Substitutions in a nanobody against an actinomycete polyketide cyclase/dehydrase

The target is a polyketide cyclase/dehydrase from Actinomycetes: MTLSATGAAHPDMVWQRYADVDRWATWSPQIKAVHSVGRRLGPGLSGTVQGLGGVRAAFVVEAVDHDRRTWTWRVRLGRIRIRLHHEVRPQGRGSTTSLKMHGPRLVLLAYAPLARLALHRLVQP

The starting nanobody (VHH), numbered sequentially along its chain, is: QLQLVESGGGLVQAGGSMRLSCAASRNIADDIVGWHRQAPGKQRELVANIEGTSTLSADSVKGRFTISRDNTKNTVYLQMNSLKVEDTAVYYCAAADEDSARLYWGQGTQVTVSS

Here is the predicted structure of the unmutated complex.
């Protein structure tokens, strides 16, 4: 499943919102808190996410490419496993960000509305 | 609640080998467990982590260090081979516990590699 959003935020701003773990809750409506072994996005960064409704997940970052502004991570919620690939590209004076999700179909469908809202917020100035 | 205790550190000659252990107070088969290190004056950095059977190692240690787990002993290991002076650091074990949404750190074990 692939989602995207386009907005006026500069690609560097959007990338910083991904790269700084402390910013995740500011644009992602499903995230209440993040507890991670570090504060900056990098391969092997791991931690937990506390979400809305008491939802809790563990994660590990698989890959980061700061030059291409791409990153990949795995998220686990009990037995549910989701792999996410993010990309930020310039679009006019703003940005287009994309998210490719791999996981159980019904879980991805249920998550997609929140993911779309998060991507929309992410690209706002 | 999860307690992590590192052991196995010490002084070793460059080119030598050492095995670190991280003993957990409960079963950690479902946790993301990793080794991190901090050299004097530097930021803490990932060395290797394990989730299930998947492992990831930092480029600086790839091919030299191997992370493994023995779930019957609730222990994660770091086998360090071909040690370099640059590997000198305090090594920390960390676990990400999904159920509590918490991170747990050990107190660390010193590894010193002499030339």
């Amino acid at each position: 499943m692939t989602l995207s959003a386009t907005g006026a935020a500069h690609p560097d701003m959007v990338w910083q919102r991904y790269a700084d773990v402390d910013r995740w809750a500011t644009w992602s409506p499903q995230i209440k808190a993040v507890h991670s072994v570090g504060r900056r996005l990098g391969p092997g960064l791991s931690g937990t996410v506390q979400g809305l409704g008491g939802v809790r997940a563990a994660f590990v970052v698989e890959a980061v490419d700061h030059d291409r502004r791409t990153w990949t991570w795995r998220v686990r919620l009990g037995r549910i496993r989701i792999r996410l690939h993010h990309e930020v590209r310039p679009q006019g004076r703003g940005s287009t960000t994309s998210l490719k999700m791999h996981g159980p179909r019904l879980v991805l469908l249920a998550y997609a509305p929140l993911a779309r809202l998060a991507l929309h917020r992410l690209v706002q100035p | 609640q999860l307690q992590l205790v590192e052991s196995g550190g010490g002084l070793v000659q460059a080119g030598g080998s050492m095995r670190l252990s991280c003993a957990a107070s409960r079963n950690i088969a479902d946790d993301i467990v990793g080794w991190h290190r901090q050299a004097p004056g530097k930021q803490r950095e990932l060395v290797a982590n394990i989730e299930g059977t998947s492992t990831l190692s930092a480029d600086s240690v790839k091919g030299r260090f191997t992370i493994s787990r023995d779930n019957t002993k609730n222990t994660v290991y770091l086998q360090m081979n071909s040690l370099k002076v640059e590997d000198t650091a305090v090594y920390y074990c960390a676990a990400a516990d999904e159920d509590s949404a918490r991170l747990y750190w050990g107190q660390g074990t010193q590894v010193t590699v002499s030339s």

Every structure and effect described here is a computed prediction, and none has been checked by experiment.

1. The substitution S to K at position 54, in CDR2 of the binder, is predicted to be advantageous. The serine only grazes target R74, whereas the lysine lies against it. Two positive charges now sit close together, so the gain presumably comes from contact between the long side chains outweighing their repulsion. This variant becomes the parent sequence, the best design so far and the basis for comparison.

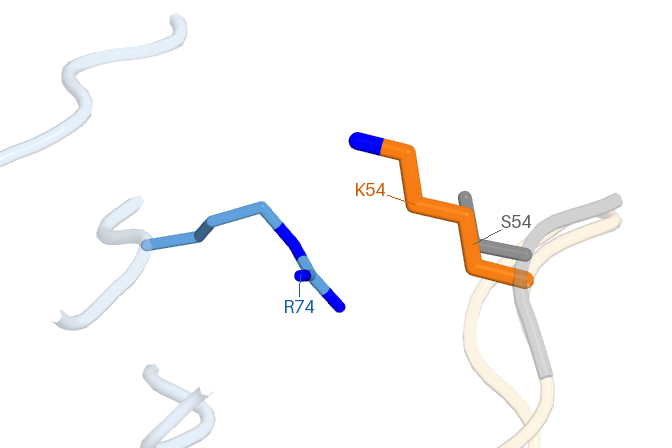
S to K at position 54, with the old side chain in gray, the new one in orange and target R74 in blue. Dashes in these pictures mark polar contacts in a single prediction; only those that persist from model to model count as bonds in the text.

2. Combining K to Q at position 54 with E to Y at position 98 is predicted to be severely damaging. In the parent sequence, binder K54 rests on target R74, while E98 in CDR3 lies against target A57, A58 and L77 and hydrogen-bonds to the backbone of G78. The variant cannot be placed reliably on the target. A bulky, neutral ring may suit this arginine-rich region less well than a carboxylate, but the two effects cannot be separated, and neither substitution is kept.

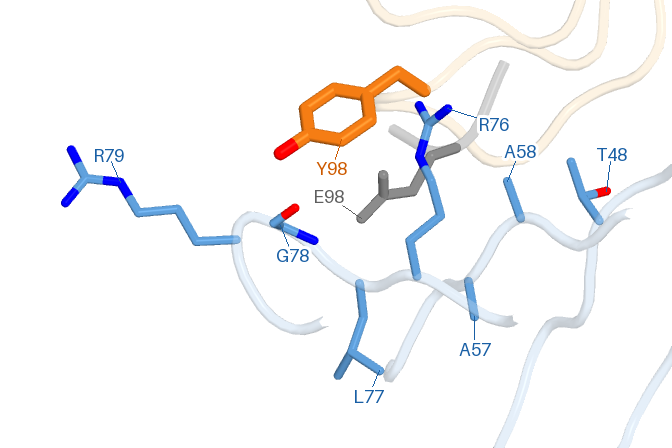
E to Y at position 98, overlaid on the parent pose near target A57, A58, R76, L77 and G78.

3. E to H at position 51 and L to T at position 56, both in CDR2, are together predicted to be highly damaging. Binder E51 forms salt bridges with target R74 and R76, and binder L56 covers target P43 and G44. The variant gives up both a negative charge and some nonpolar surface, and no dependable binding arrangement emerges. Either loss could be responsible, and the parent sequence stands.

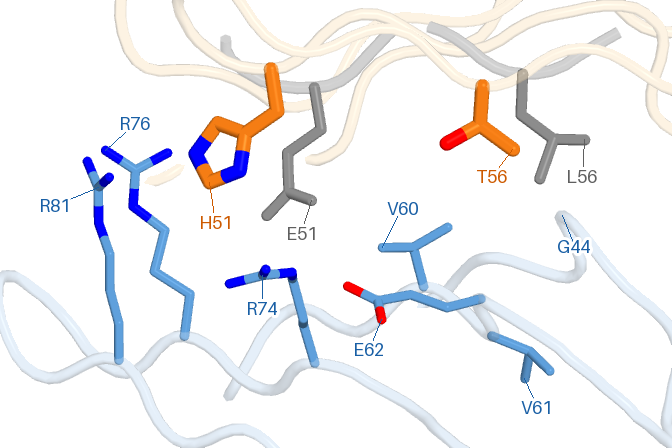
E to H at position 51 and L to T at position 56, with target G44, V60, E62, R74 and R76.

4. Changing S to I at position 100, in CDR3, is predicted to be strongly damaging. The serine makes only glancing contact with target R56, so its contacts do little to explain why the variant's placement becomes uncertain. A branched side chain may be hard to accommodate in the loop as it sits in this parent sequence. The variant is set aside.

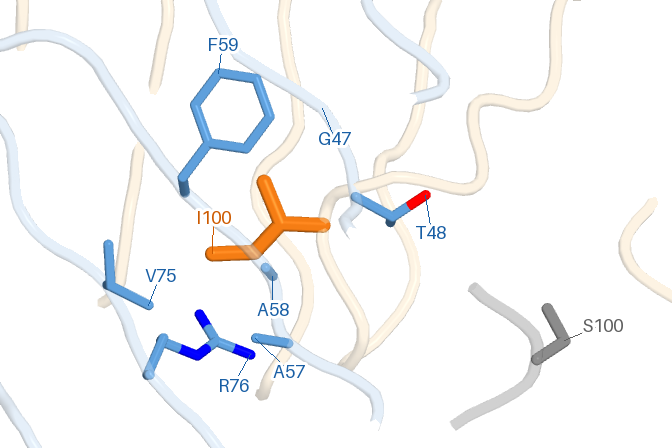
S to I at position 100, superimposed on the parent pose with target T48, A57, A58 and R76.

5. A variant carrying D to W at position 30 and D to L at position 97 is predicted to be very damaging. Binder D30, in CDR1, makes a backbone hydrogen bond to target R76, and binder D97, in CDR3, brushes target T48. With both replaced, the model finds no convincing fit. Removing two acids may weaken the predicted attraction to a basic surface, or the larger side chains may disturb the loops. Both aspartates stay.

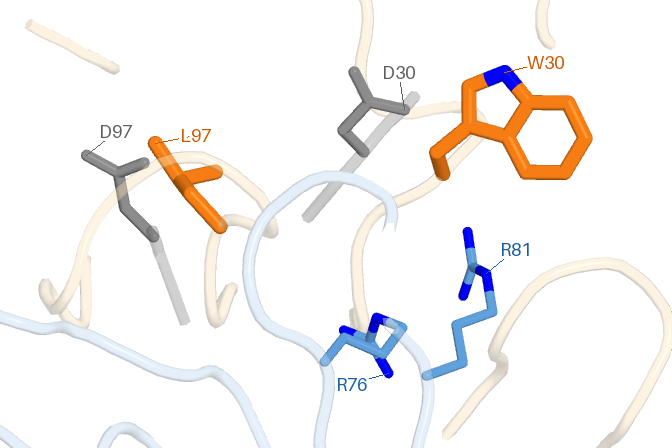
D to W at position 30 and D to L at position 97, with target R76 and R81.

6. The substitution I to F at position 32, in CDR1, is predicted to be severely damaging. The isoleucine sits on a target strand, across A58, F59 and V60. Phenylalanine is also hydrophobic, yet it leaves the nanobody without a well-defined position. Shape therefore seems to matter here, with a broad, rigid ring fitting less well than an aliphatic side chain. I32 is retained.

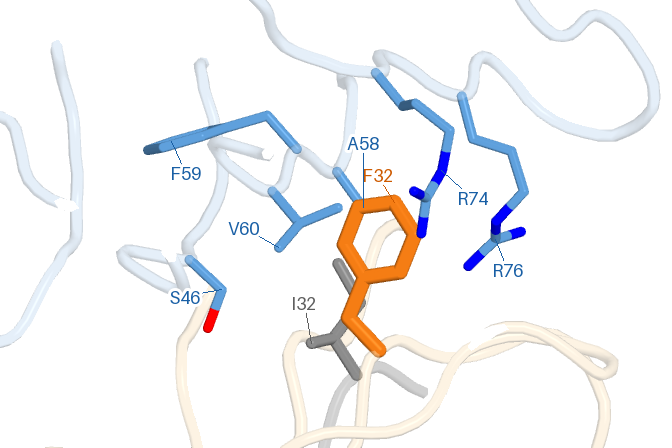
I to F at position 32, shown with target A58, F59 and V60.

7. Pairing D to I at position 30 with A to M at position 94 is predicted to be highly damaging. Binder I30 keeps the backbone hydrogen bond to target R76, as a main-chain interaction often can when the side chain changes. At the base of CDR3, A94 skims target V37, and M94 skims both V37 and S46. These small differences do not account for so large an effect, and the pair is dropped.

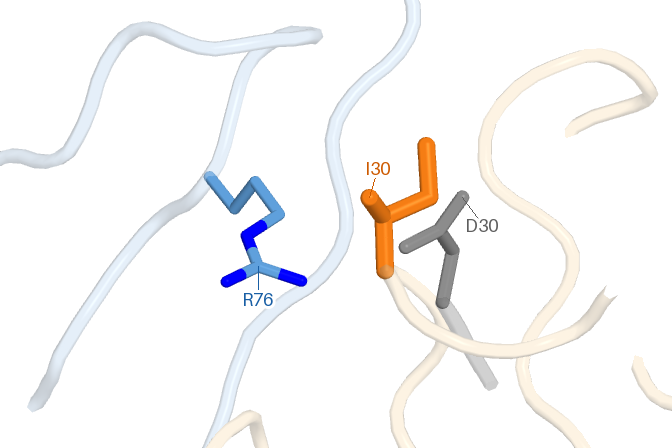
D to I at position 30, beside target R76.

8. Together, N to K at position 49 and D to E at position 99 are predicted to be strongly damaging. Binder N49, in CDR2, hydrogen-bonds to the backbone of target G44, while binder D99, in CDR3, makes a backbone hydrogen bond to target R56. The modelled complex is too uncertain to show the fate of either bond. Adding a positive charge is chemically the greater change, although this variant alone cannot assign the blame. The parent sequence is unchanged.

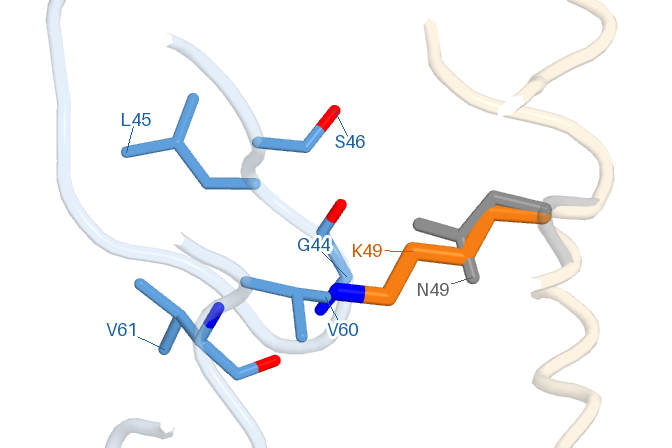
N to K at position 49 in the double variant, overlaid on the parent pose near target G44, S46 and V60.

9. On its own, N to K at position 49 is also predicted to be strongly damaging. The nanobody again has no reliable placement, so the substitution at position 99 is not needed to produce the loss. Where asparagine bonds to the backbone of target G44, a long, charged lysine may be partly buried without a compensating partner. N49 remains.

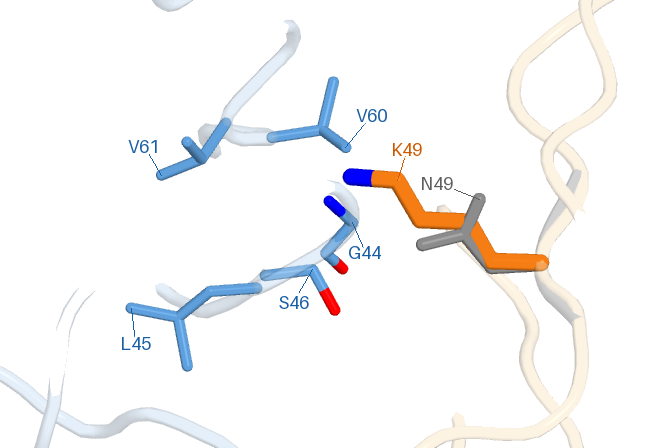
N to K at position 49 alone, overlaid on the parent pose near target G44, L45, S46 and V60.

10. A charge reversal, E to R at position 98, is predicted to be severely damaging. It removes the glutamate that contacts target A57, A58 and L77 and bonds to the backbone of G78, and no trustworthy complex results. Repulsion from nearby target R76 is a plausible cause, as is the added bulk. Both this result and variant 2 fit a preference for the acid, which is kept.

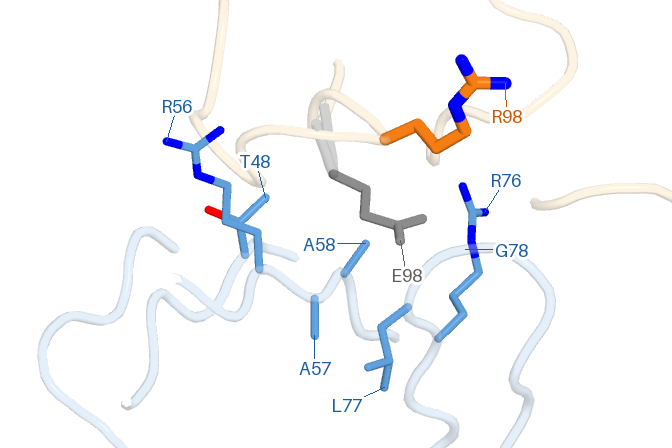
E to R at position 98, superimposed on the parent pose with target R56, A58, R76 and G78.

11. The combination of E to D at position 51 and L to N at position 56 is predicted to be damaging. Binder D51 preserves the salt bridges to target R74 and R76 and touches V60. Binder N56 still meets target G44 but loses the leucine's contact with P43. Since the charge pairing survives, poorer coverage of the nonpolar proline ring is the likelier cause. Neither substitution is carried forward.

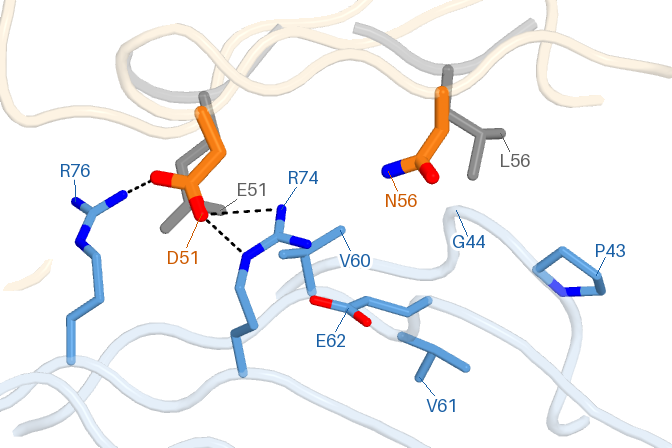
E to D at position 51 and L to N at position 56, with target P43, G44, V60, R74 and R76.

12. The substitution N to L at position 49 is predicted to be tolerated, leaving the design about level with the parent sequence. The hydrogen bond to target G44 disappears, and the leucine settles against target G44 and V60 instead. Nonpolar contact apparently makes up for the bond, which suggests that the lysine suffers from its charge or length. With no clear gain, the parent sequence keeps N49.

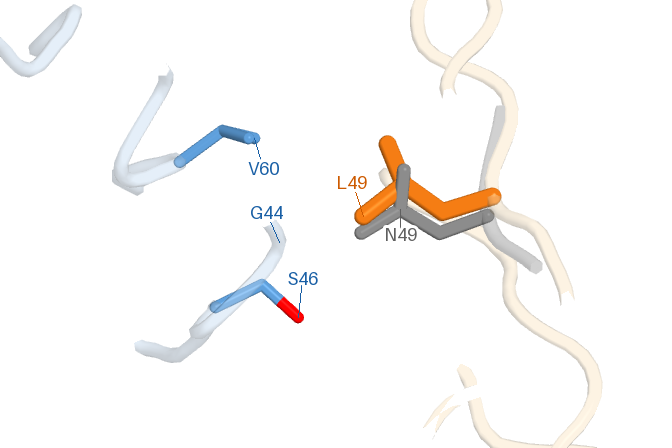
N to L at position 49, with target G44, S46 and V60.

13. Made alone, E to D at position 51 is predicted to be tolerated, with essentially no change. The shorter acid still forms salt bridges with target R74 and R76, and its packing moves from R76 to V60. This points to the asparagine at binder position 56 as the source of the damage in variant 11. The parent sequence stays as it is.

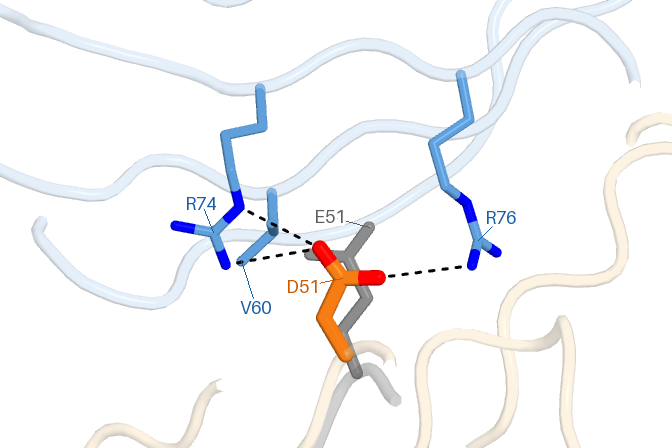
E to D at position 51, with target V60, R74 and R76.

14. E to H at position 51, joined by A to L at position 96, is predicted to be advantageous. Binder H51 replaces the salt bridges with a hydrogen bond to target R74. In CDR3, where A96 contacts only target G47, L96 reaches A58 as well. The nanobody also shifts on the target. Binder E98 now lies against target R76, binder D99 forms a salt bridge with that arginine, and binder A101 gains a backbone hydrogen bond to target R56. In exchange, binder D30 loses its bond to target R76, and binder I32 leaves target A58 and F59. The leucine plausibly fills space over two small residues while CDR3 takes over the pairing with R76, though neither substitution is isolated here. Both enter the parent sequence.

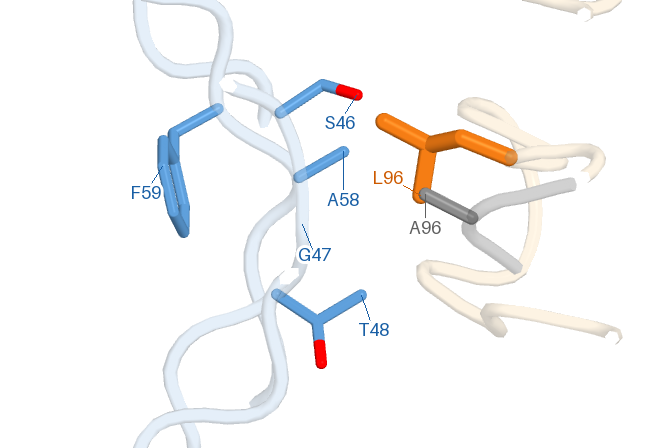
A to L at position 96, with target S46, G47, T48, A58 and F59.

15. Reverting H to E at position 51 while changing S to I at position 100 is predicted to be advantageous. Binder E51 turns the hydrogen bond with target R74 into a salt bridge. Binder I100 makes a backbone hydrogen bond to target R56, which the serine only grazes. The same isoleucine is strongly damaging in variant 4, so the shifted arrangement with L96 may accommodate it better, although the gain cannot be credited to either substitution alone. This variant becomes the parent sequence.

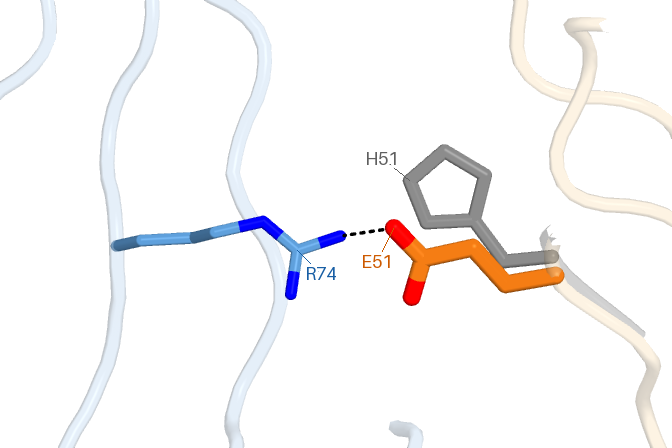
H to E at position 51, beside target R74.

16. The pair N to W at position 49 and E to N at position 51 is predicted to be highly damaging. Binder W49 leans on target G44 without the former hydrogen bond, and binder N51 loses the salt bridge to target R74 and makes no consistent contact. The bulky ring, the missing charge or both may be responsible, and the variant is not adopted.

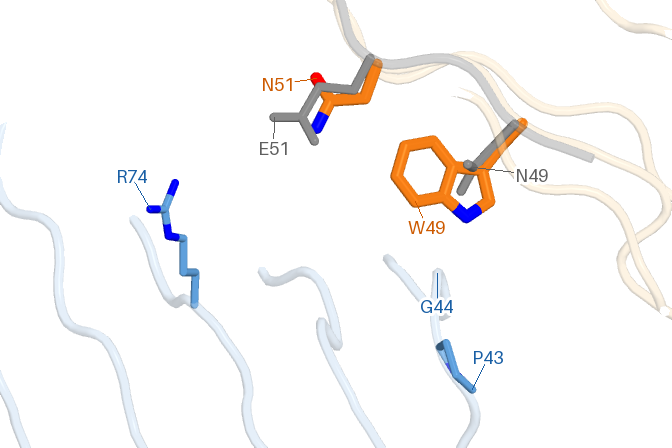
N to W at position 49 and E to N at position 51, with target P43, G44 and R74.

The best design overall is variant 15, which ranks far above the start and has a confidently predicted interface. It carries S to K at position 54, A to L at position 96 and S to I at position 100.

Its sequence is: QLQLVESGGGLVQAGGSMRLSCAASRNIADDIVGWHRQAPGKQRELVANIEGTKTLSADSVKGRFTISRDNTKNTVYLQMNSLKVEDTAVYYCAALDEDIARLYWGQGTQVTVSS

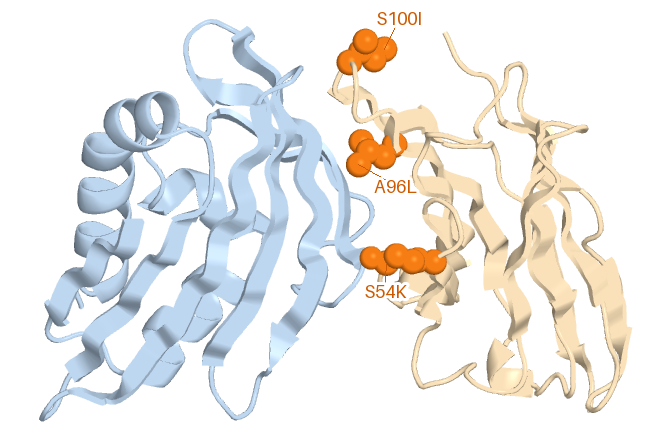
The final complex, with the target in pale blue, the binder in pale orange and the side chains that differ from the start as orange spheres.

Against this target, the predictions favor a binder that pairs acids with the exposed arginines and covers the neighboring strands with nonpolar side chains. Binder E51 and E98 pair with target R74, and binder D99 with target R76. At position 51, aspartate serves about as well as glutamate in the earlier arrangement. Binder L96 spans target G47 and A58, while I100 and A101 bond through the backbone to target R56. Isoleucine at position 100 is favored only in a design that also has L96.

Elsewhere, binder H36, L103 and W105 gather on target V37, binder L46 and N49 meet target G44, and binder L56 covers target P43. The predictions favor leucine at position 56 and a medium-sized, uncharged residue at position 49. Lysine at position 54 helps in the starting design, although it is not among the final contacts.

The clearest things to avoid in the binder are lysine at position 49, arginine at position 98 and phenylalanine at position 32. The predictions also disfavor small polar residues at position 56, aromatic rings at positions 49 and 98, and hydrophobic replacements for D30, though that evidence comes only from paired substitutions.